Variants of a nanobody against a DUF7674 domain protein

Target: DUF7674 domain-containing protein from Bacteroidota (possibly one domain of it), MNQYEVADEIATALPEVKAEVSKIIYLKNPFALIRVVTRHTQKMVEQHNELRIDQCLKLIDRIYAKGDLLVRNAIENIFIFSLDHIVASCNSRDKDRLLAKIPLKLHTAYVNQVYRSGI
Starting nanobody: QVQLVESGGGLVQAGGSLRLSCAASGNIPSSEIVGWYRQTPGSQRELVATIVWSSSSSAGNTNYVDSVKGRFTISGDNAKNTVYLQMSSLKPEDTAVYYCNLIRFKTPYGPRGVYWGQGTQVTVSS

Backbone model:
């Protein structure tokens, strides 16, 4: 899955960001595409929109599973790196539900990132 | 720091059952993830199952990799500060060192962390 296929996946799953995705696709930058989804995920967490949170996480999971090296690097360096901030956006009651929605591949990516940092 | 100690591993025949335990030092705070991983020599640790820990209940949201769904069950016991992995219908390919871990997400009050136990060997003979 290249960046153009990623852009189509994002626009299909999250029609509300389609215009933003269309503006940035000509930049040929998968990091910019993943930033759109990452910011939208954070916004959905802040709004307590459980359905859209789940859809955002499943979208990232599909893109991570099928993406080329650049797309996978974009998810690791943008989405996974931001995951602490996304989780911190929850109140204590909503945090369990958010954590339960994290797909297993993204959970493993987070563990690997923390482990490699040596903290 | 959290210390994790696994126990319950051993030698079992195919089709058999084992229950692994992961005892944590002190209380596991709510909204943390406890996982079981396994590793064979020469491979990376593979995620097996996760549970989202809740301080008000031993029941939590669980997830499993497809290869163990229907055979393995992860559960928790708040009173014993312990997470379990019940393994049934064991196969030779389940042979591995099993590790529990705890993910602590970064908060304003503390750093993020991943904590591992020392591991317990599970050997499934044919």
């Amino acid at each position: 899955m290249n960046q153009y296929e990623v852009a189509d996946e994002i626009a299909t799953a999250l029609p509300e960001v389609k215009a933003e995705v269309s503006k940035i696709i000509y930049l040929k930058n998968p990091f910019a595409l993943i930033r759109v989804v990452t910011r939208h995920t954070q916004k959905m967490v802040e709004q307590h929109n459980e359905l859209r949170i789940d859809q955002c996480l499943k979208l990232i999971d599909r893109i991570y599973a099928k993406g080329d090296l650049l797309v996978r690097n974009a998810i690791e360096n943008i989405f996974i790196f931001s995951l602490d901030h996304i989780v911190a956006s929850c109140n204590s009651r909503d945090k369990d539900r958010l954590l339960a929605k994290i797909p297993l591949k993204l959970h493993t990516a987070y563990v690997n990132q923390v482990y490699r940092s040596g903290i | 720091q959290v210390q994790l100690v696994e126990s319950g591993g051993g030698l079992v025949q195919a089709g058999g059952s084992l229950r692994l335990s992961c005892a944590a030092s002190g209380n596991i705070p709510s909204s943390e993830i406890v996982g079981w991983y396994r590793q064979t020599p020469g491979s990376q640790r593979e995620l097996v199952a996760t549970i989202v820990w809740s301080s008000s209940s031993s029941a939590g949201n669980t997830n499993y990799v497809d290869s163990v769904k229907g055979r393995f069950t992860i559960s928790g016991d708040n009173a014993k500060n312990t997470v379990y992995l019940q393994m049934s219908s064991l196969k030779p390919e389940d042979t591995a060192v099993y590790y529990c871990n705890l993910i602590r997400f970064k908060t304003p009050y503390g750093p993020r962390g991943v904590y591992w136990g020392q591991g317990t060997q599970v050997t499934v003979s044919s």

Every structure and every binding effect described here was computed, and none was measured. Residues are numbered sequentially along each chain as shown.

1. The first variant carried S31G/I33V, two swaps in CDR1 of the binder. It would seem that S31G/I33V leaves affinity for the target far lower, so the starting design stayed the best so far. In that design S31 lay against the target's K95 and hydrogen-bonded to D96 through both its backbone and its side chain, while I33 sat against L99 and H107. The variant's predicted placement was too uncertain for its contacts to be read. Glycine has no side chain to offer D96, which may be part of the loss, but the pair did not show which swap mattered.

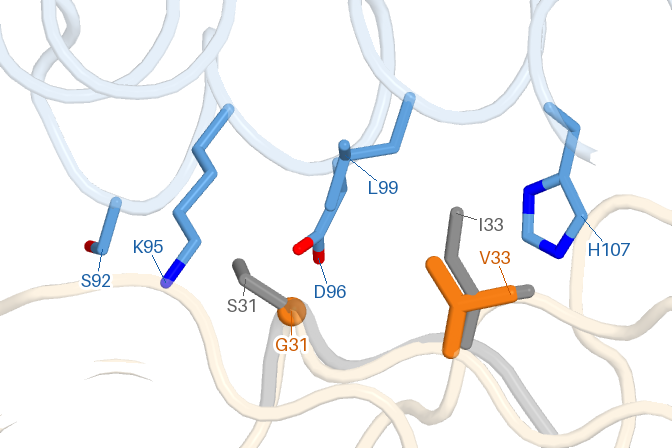
Close-up of S31G/I33V, with the old side chains in gray, the new ones in orange and the target's S92, K95, D96, L99 and H107 in blue. The close-ups each come from a single predicted structure, whose polar contacts are dashed; the text counts only contacts that most of the models share.

2. The next variant carried T107S, in CDR3. With T107S, binding is predicted to come out about equal to the best design so far, which was kept. T107 had made only a slight contact with the target's K95, and S107 held no steady contact at all. Elsewhere, the binder's S54 in CDR2 picked up a hydrogen bond to D96. Serine keeps threonine's hydroxyl and drops a methyl group, a small change at a spot that seemed to carry little of the binding.

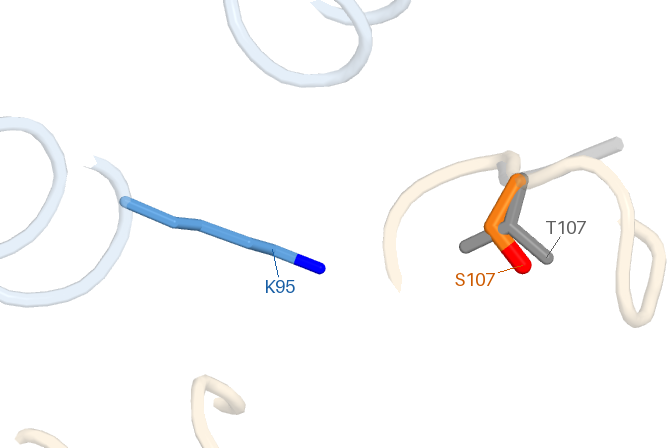
Close-up of T107S beside the target's K95.

3. This variant carried S30D, in CDR1. Given S30D, the variant is expected to roughly equal the best design so far in binding the target, and the design was left unchanged. S30 had only grazed the target's D96. D30 made no steady contact, and the neighboring S31 lost its backbone hydrogen bond to D96, though its other contacts there were not listed as lost. An acid has little to gain beside another acid, which may be why the new side chain found no partner.

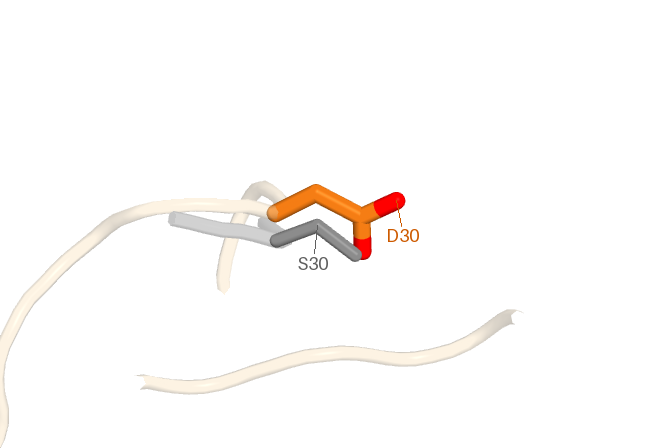
Close-up of S30D, with no target residue near enough to be drawn.

4. Here the swaps were V52I in CDR2 and V114I in CDR3. When V52I/V114I is introduced, the modelled complex with the target is weaker, and neither swap was kept. V52 had packed against the target's D96, L99 and A100; I52 kept L99 and A100 but not D96. V114 had touched V111 and V114 of the target, and I114 kept only V114. Y37 lost its hydrogen bond to H107, I103 its packing on H107, and K106 its backbone hydrogen bond to D84. The extra bulk of isoleucine may have been hard to fit at one site or both.

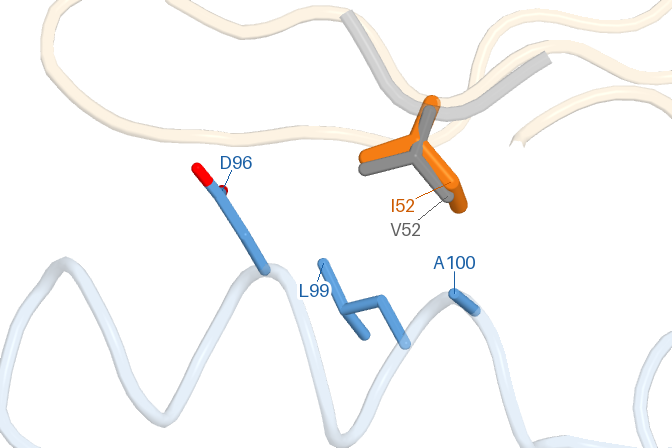
Close-up of V52I, from the variant V52I/V114I, with the target's D96, L99 and A100.

5. The swap was T107K, in CDR3. It would seem, from the prediction, that T107K leaves affinity for the target about where it was, and T107 was retained. The lysine put a positive charge close to the target's K95, also positive. At the same time Y37 gained packing on V111, F105 gained packing on D84, and S54 gained a hydrogen bond to D96. These small gains may have offset the unfavorable pairing of like charges.

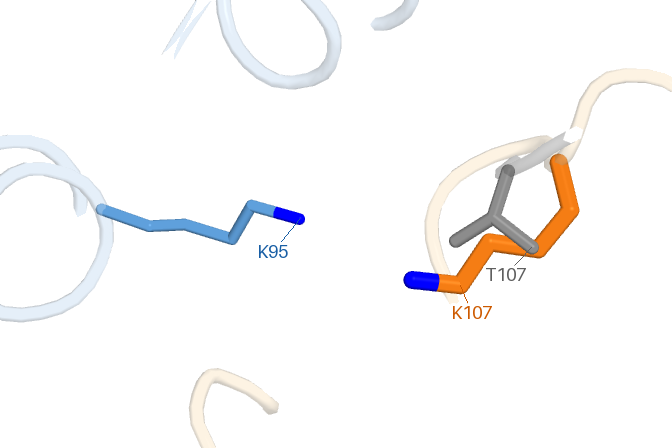
Close-up of T107K beside the target's K95.

6. This variant carried T107Q/V114W, both in CDR3. With T107Q/V114W, binding is predicted to come out far weaker than for the best design so far, which stood. T107 had touched K95 only lightly, whereas V114 had packed on the target's V111 and V114. No trustworthy placement came out for the variant, so its new contacts are unknown. Tryptophan is much larger than valine and may not have fitted the space V114 filled, but the two swaps were not separated.

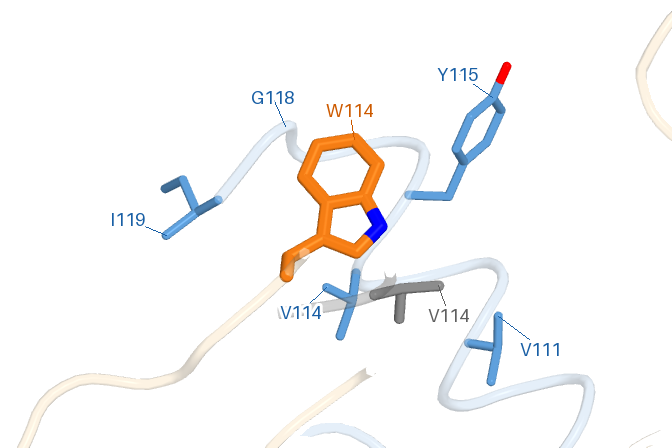
Close-up of V114W, from the variant T107Q/V114W, with the target's V111, V114, Y115, G118 and I119.

7. The swaps were S31G in CDR1 and T107D in CDR3. Given S31G/T107D, the variant is expected to fall far short of the best design so far in binding the target, and both swaps were dropped. S31 had supplied packing on K95 and two hydrogen bonds to D96; T107 had supplied only a faint contact with K95. The prediction again gave no dependable pose. An aspartate near K95 would have a favorable charge, so the loss of the serine side chain is the likelier cause, though this pair alone could not prove it.

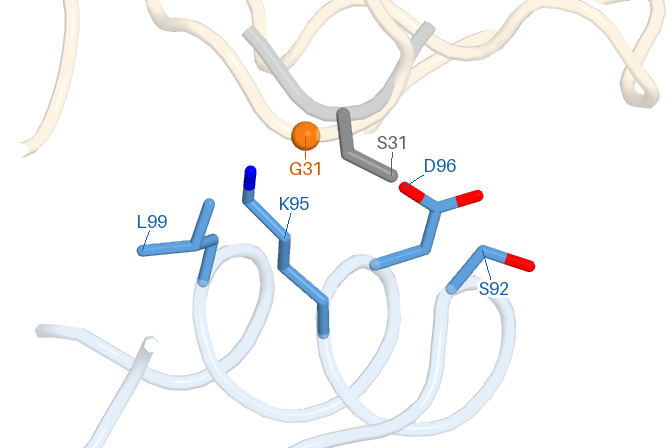
Close-up of S31G, from the variant S31G/T107D, with the target's S92, K95, D96 and L99.

8. Next came F105L/R112S, two swaps in CDR3. When F105L/R112S is introduced, the modelled complex with the target is far weaker, and the best design so far was unchanged. F105 had been packed among the target's L83, V87, L99 and Y110, and R112 had formed a salt bridge with D84 while resting on V114. The variant could not be placed with confidence. The swaps exchanged an aromatic ring for a smaller side chain and a positive charge for a neutral one; either loss could account for the result.

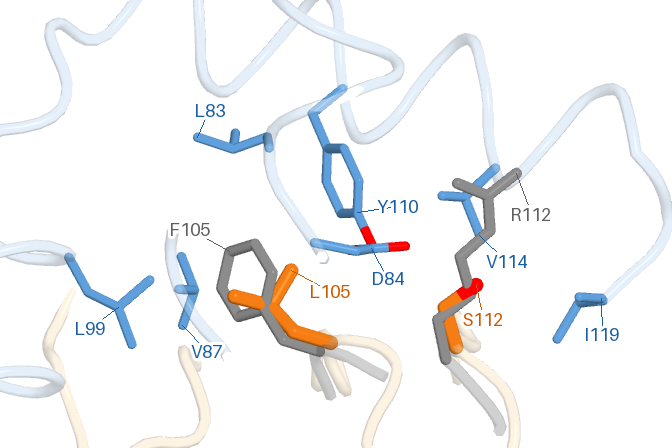
Close-up of F105L/R112S with the target's L83, D84, V87, L99, Y110, V114 and I119.

9. This variant carried V114I alone, in CDR3. It would seem, from the prediction, that V114I leaves affinity for the target about where it was, and V114 was kept. I114 packed on the target's V111 and V114 just as valine had. Both side chains are greasy and similar in size, which fits the even result. It also suggests that V114I was not the main fault in the earlier V52I/V114I variant.

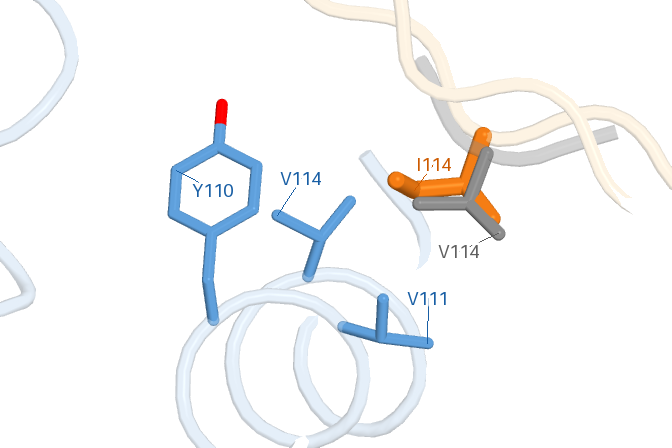
Close-up of V114I with the target's Y110, V111 and V114.

10. The swaps were S30G in CDR1 and V52I in CDR2. With S30G/V52I, binding is predicted to come out weaker than for the best design so far, and neither was carried forward. G30 grazed D96 as S30 had. I52 again kept L99 and A100 but lost D96. R112 gained a hydrogen bond to Y110, while Y37 lost its hydrogen bond to H107, and L47 and I103 lost their packing on H107. V52I was common to both weaker pairs, so its added bulk is the likelier problem, though it was never tried alone.

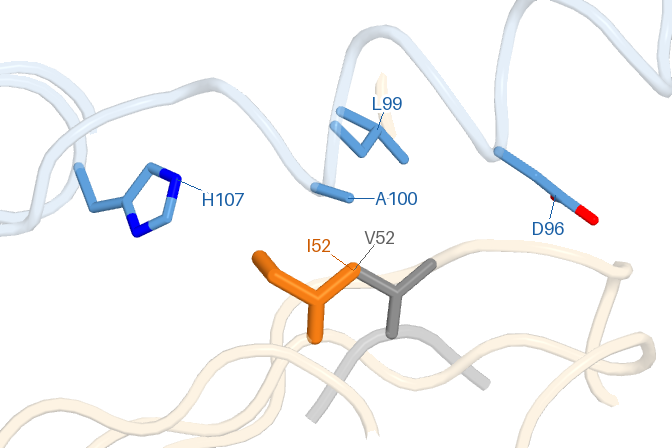
Close-up of V52I, from the variant S30G/V52I, with the target's D96, L99, A100 and H107.

11. Here S31G, in CDR1, stood by itself. Given S31G, the variant is expected to fall far short of the best design so far in binding the target, and S31 was retained. The serine's packing on K95 and its hydrogen bonds to D96 could not be traced in the variant, whose pose was unreliable. With no partner swap to share the blame, the result points to the missing hydroxyl side chain, perhaps along with glycine's greater flexibility.

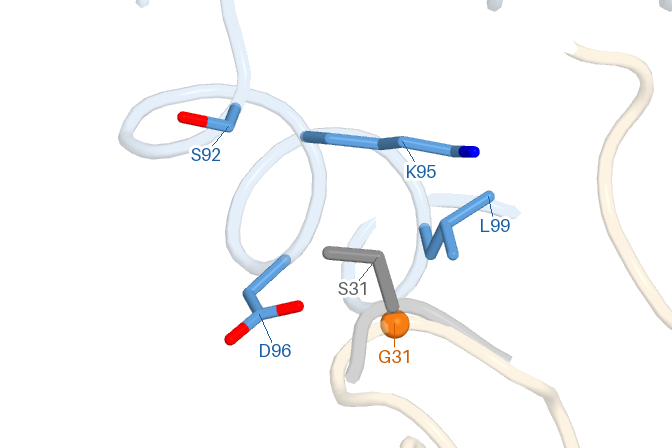
Close-up of S31G, the variant laid onto the earlier design's pose, with the target's S92, K95, D96 and L99.

12. The swaps were S54R in CDR2 and V114A in CDR3. When S54R/V114A is introduced, the modelled complex with the target is tighter, and this variant became the best design so far, both swaps carried forward. S54 had only brushed D96; R54 formed a salt bridge with it. A114 packed on the target's V114 and Y115, giving up V111. I103 gained V114 and lost H107, R112 gained a hydrogen bond to S117, and S31 and Y37 lost their hydrogen bonds to D96 (the backbone one only) and H107. The new pairing of opposite charges is a plausible source of the gain, but the share of V114A is unknown.

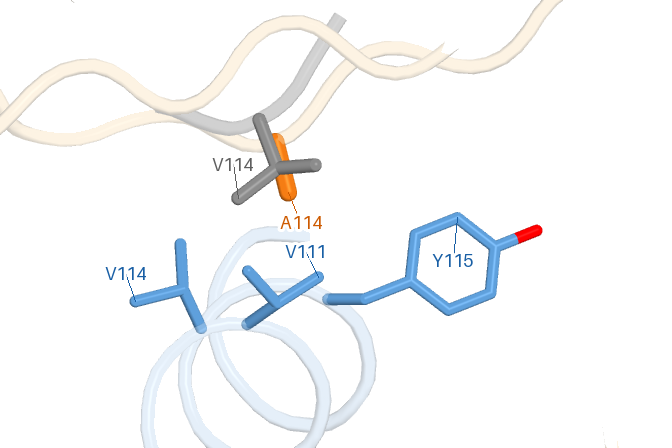
Close-up of V114A, from the variant S54R/V114A, with the target's V111, V114 and Y115.

13. S31G was tried again in CDR1, now beside R54 and A114. It would seem, from the prediction, that S31G leaves affinity for the target far lower, so S31 stayed. In this background S31 packed on K95 and kept one hydrogen bond to D96; with glycine the pose was once more too uncertain to read. The salt bridge from R54 to the same D96 evidently did not make up for the missing serine side chain in the model.

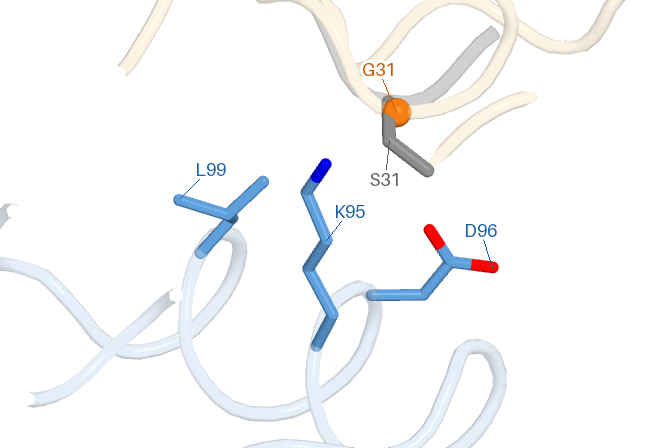
Close-up of S31G with the target's K95, D96 and L99.

14. This variant carried E32D in CDR1 and T107S in CDR3. With E32D/T107S, binding is predicted to come out stronger than for the best design so far, and both swaps were carried forward. The contacts do not explain why. Neither E32 nor D32 held a steady contact with the target, and S107 grazed K95 much as T107 had. E32D keeps the negative charge on a shorter side chain. T107S alone had made little difference in the starting design, but E32D was not tested alone, so the credit remains open.

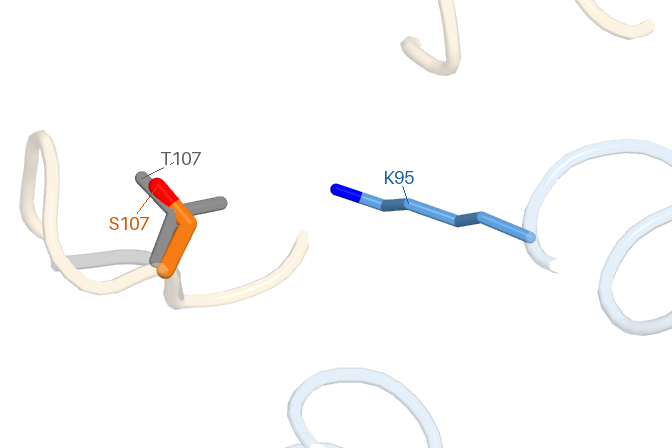
Close-up of T107S, from the variant E32D/T107S, beside the target's K95.

15. The swaps were V52N in CDR2 and R112E in CDR3. Given V52N/R112E, the variant is expected to fall far short of the best design so far in binding the target, and neither was kept. V52 had packed on D96, L99 and A100. R112 had held its salt bridge with D84, packed on V114 and hydrogen-bonded to S117. No reliable pose emerged. R112E would set a negative charge against the negative D84, a likely contributor, but V52N also put a polar group in a greasy spot, and the two were not separated.

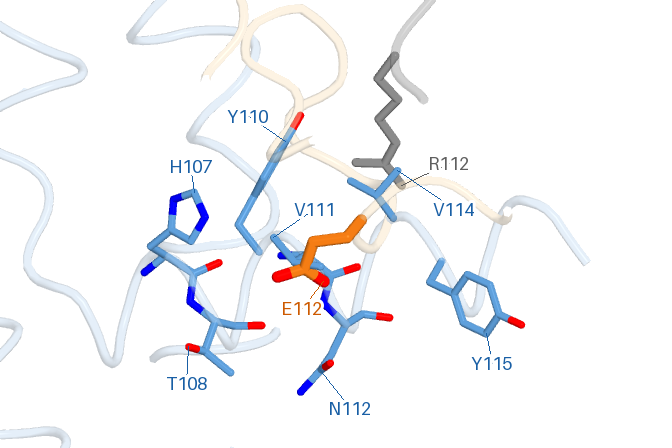
Close-up of R112E, from the variant V52N/R112E, laid onto the earlier design's pose, with the target's H107, T108, Y110, V111, N112, V114 and Y115.

16. I33V, in CDR1, was the only swap here. When I33V is introduced, the modelled complex with the target is tighter, and V33 joined the best design so far. V33 packed on the target's L99 and H107, the same two residues I33 had touched, and Y37 gained packing on T108. The slightly smaller side chain may simply fit better between its neighbors. The result also suggests that S31G, not I33V, sank the very first variant.

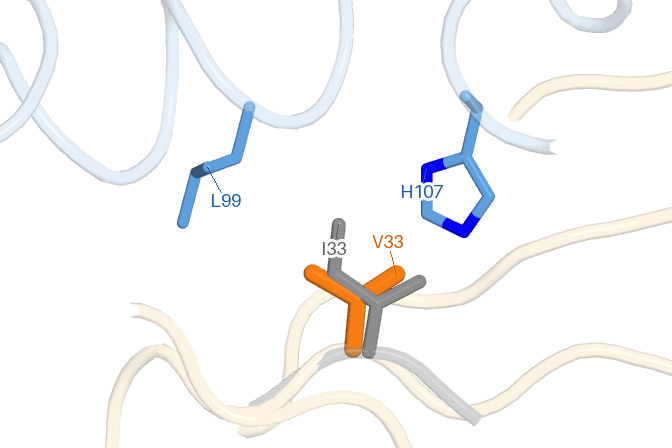
Close-up of I33V with the target's L99 and H107.

17. The swap was S31K, in CDR1. It would seem, from the prediction, that S31K leaves affinity for the target far lower, and S31 was kept. The lysine packed on K95 and D96, but the hydrogen bond from S31 to D96 was gone. Although D96 could attract a positive charge, K95 would repel it, which may help explain the loss.

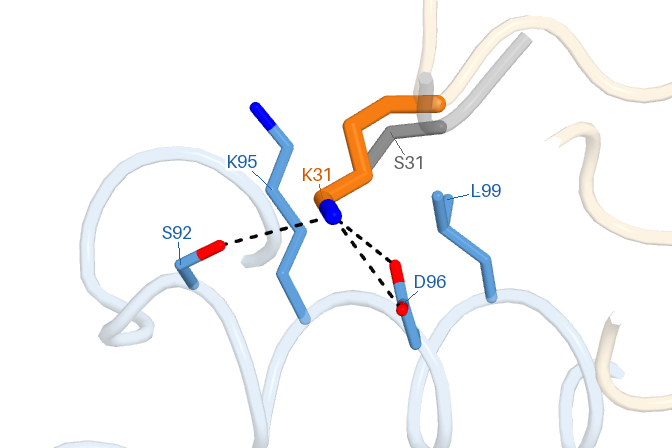
Close-up of S31K with the target's S92, K95, D96 and L99.

The best design overall was therefore the one reached with I33V. It carries I33V, E32D, S54R, T107S and V114A, and is predicted to bind far more strongly than the starting nanobody.

Final nanobody: QVQLVESGGGLVQAGGSLRLSCAASGNIPSSDVVGWYRQTPGSQRELVATIVWRSSSSAGNTNYVDSVKGRFTISGDNAKNTVYLQMSSLKPEDTAVYYCNLIRFKSPYGPRGAYWGQGTQVTVSS

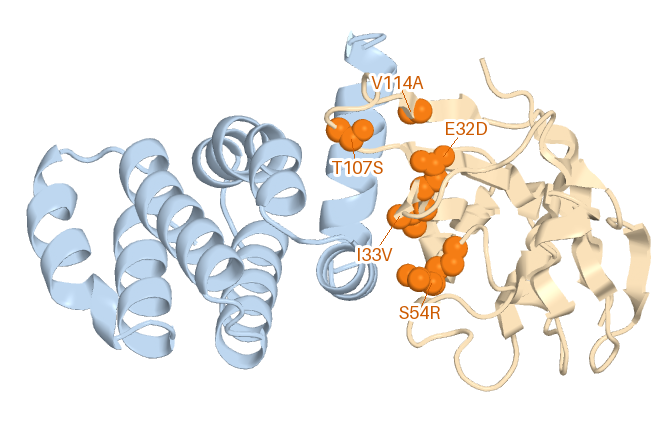
The whole final complex, target in pale blue and binder in pale orange, with the side chains that differ from the start as orange spheres.

What the predictions favor is a binder that meets a largely helical face of this target with a greasy center and well-placed polar and charged contacts around it. Position 31 is the clearest case: serine, small and able to hydrogen-bond to D96 beside K95, was favored, while glycine failed in every background and lysine failed too. Position 54 appears to suit arginine, which can pair with D96, though that swap was only seen together with V114A.

In the center, position 33 favored valine over isoleucine against L99 and H107. Position 52 seems to want valine against D96, L99 and A100; isoleucine and asparagine both appeared only in weaker pairs. F105, among V87, L99 and Y110, and R112, paired with D84, are best left alone: replacing both at once, or reversing the charge at 112 alongside V52N, went with large predicted losses, though no single swap was isolated at either position.

Position 114 accepted isoleucine, and alanine was part of a stronger pair, so a small or medium greasy side chain seems suitable; tryptophan is a doubtful choice. Position 107 tolerated serine and lysine with little change, which marks it as a minor contact. Position 32 touches nothing steadily, so the benefit seen with E32D/T107S is worth keeping but not yet a rule.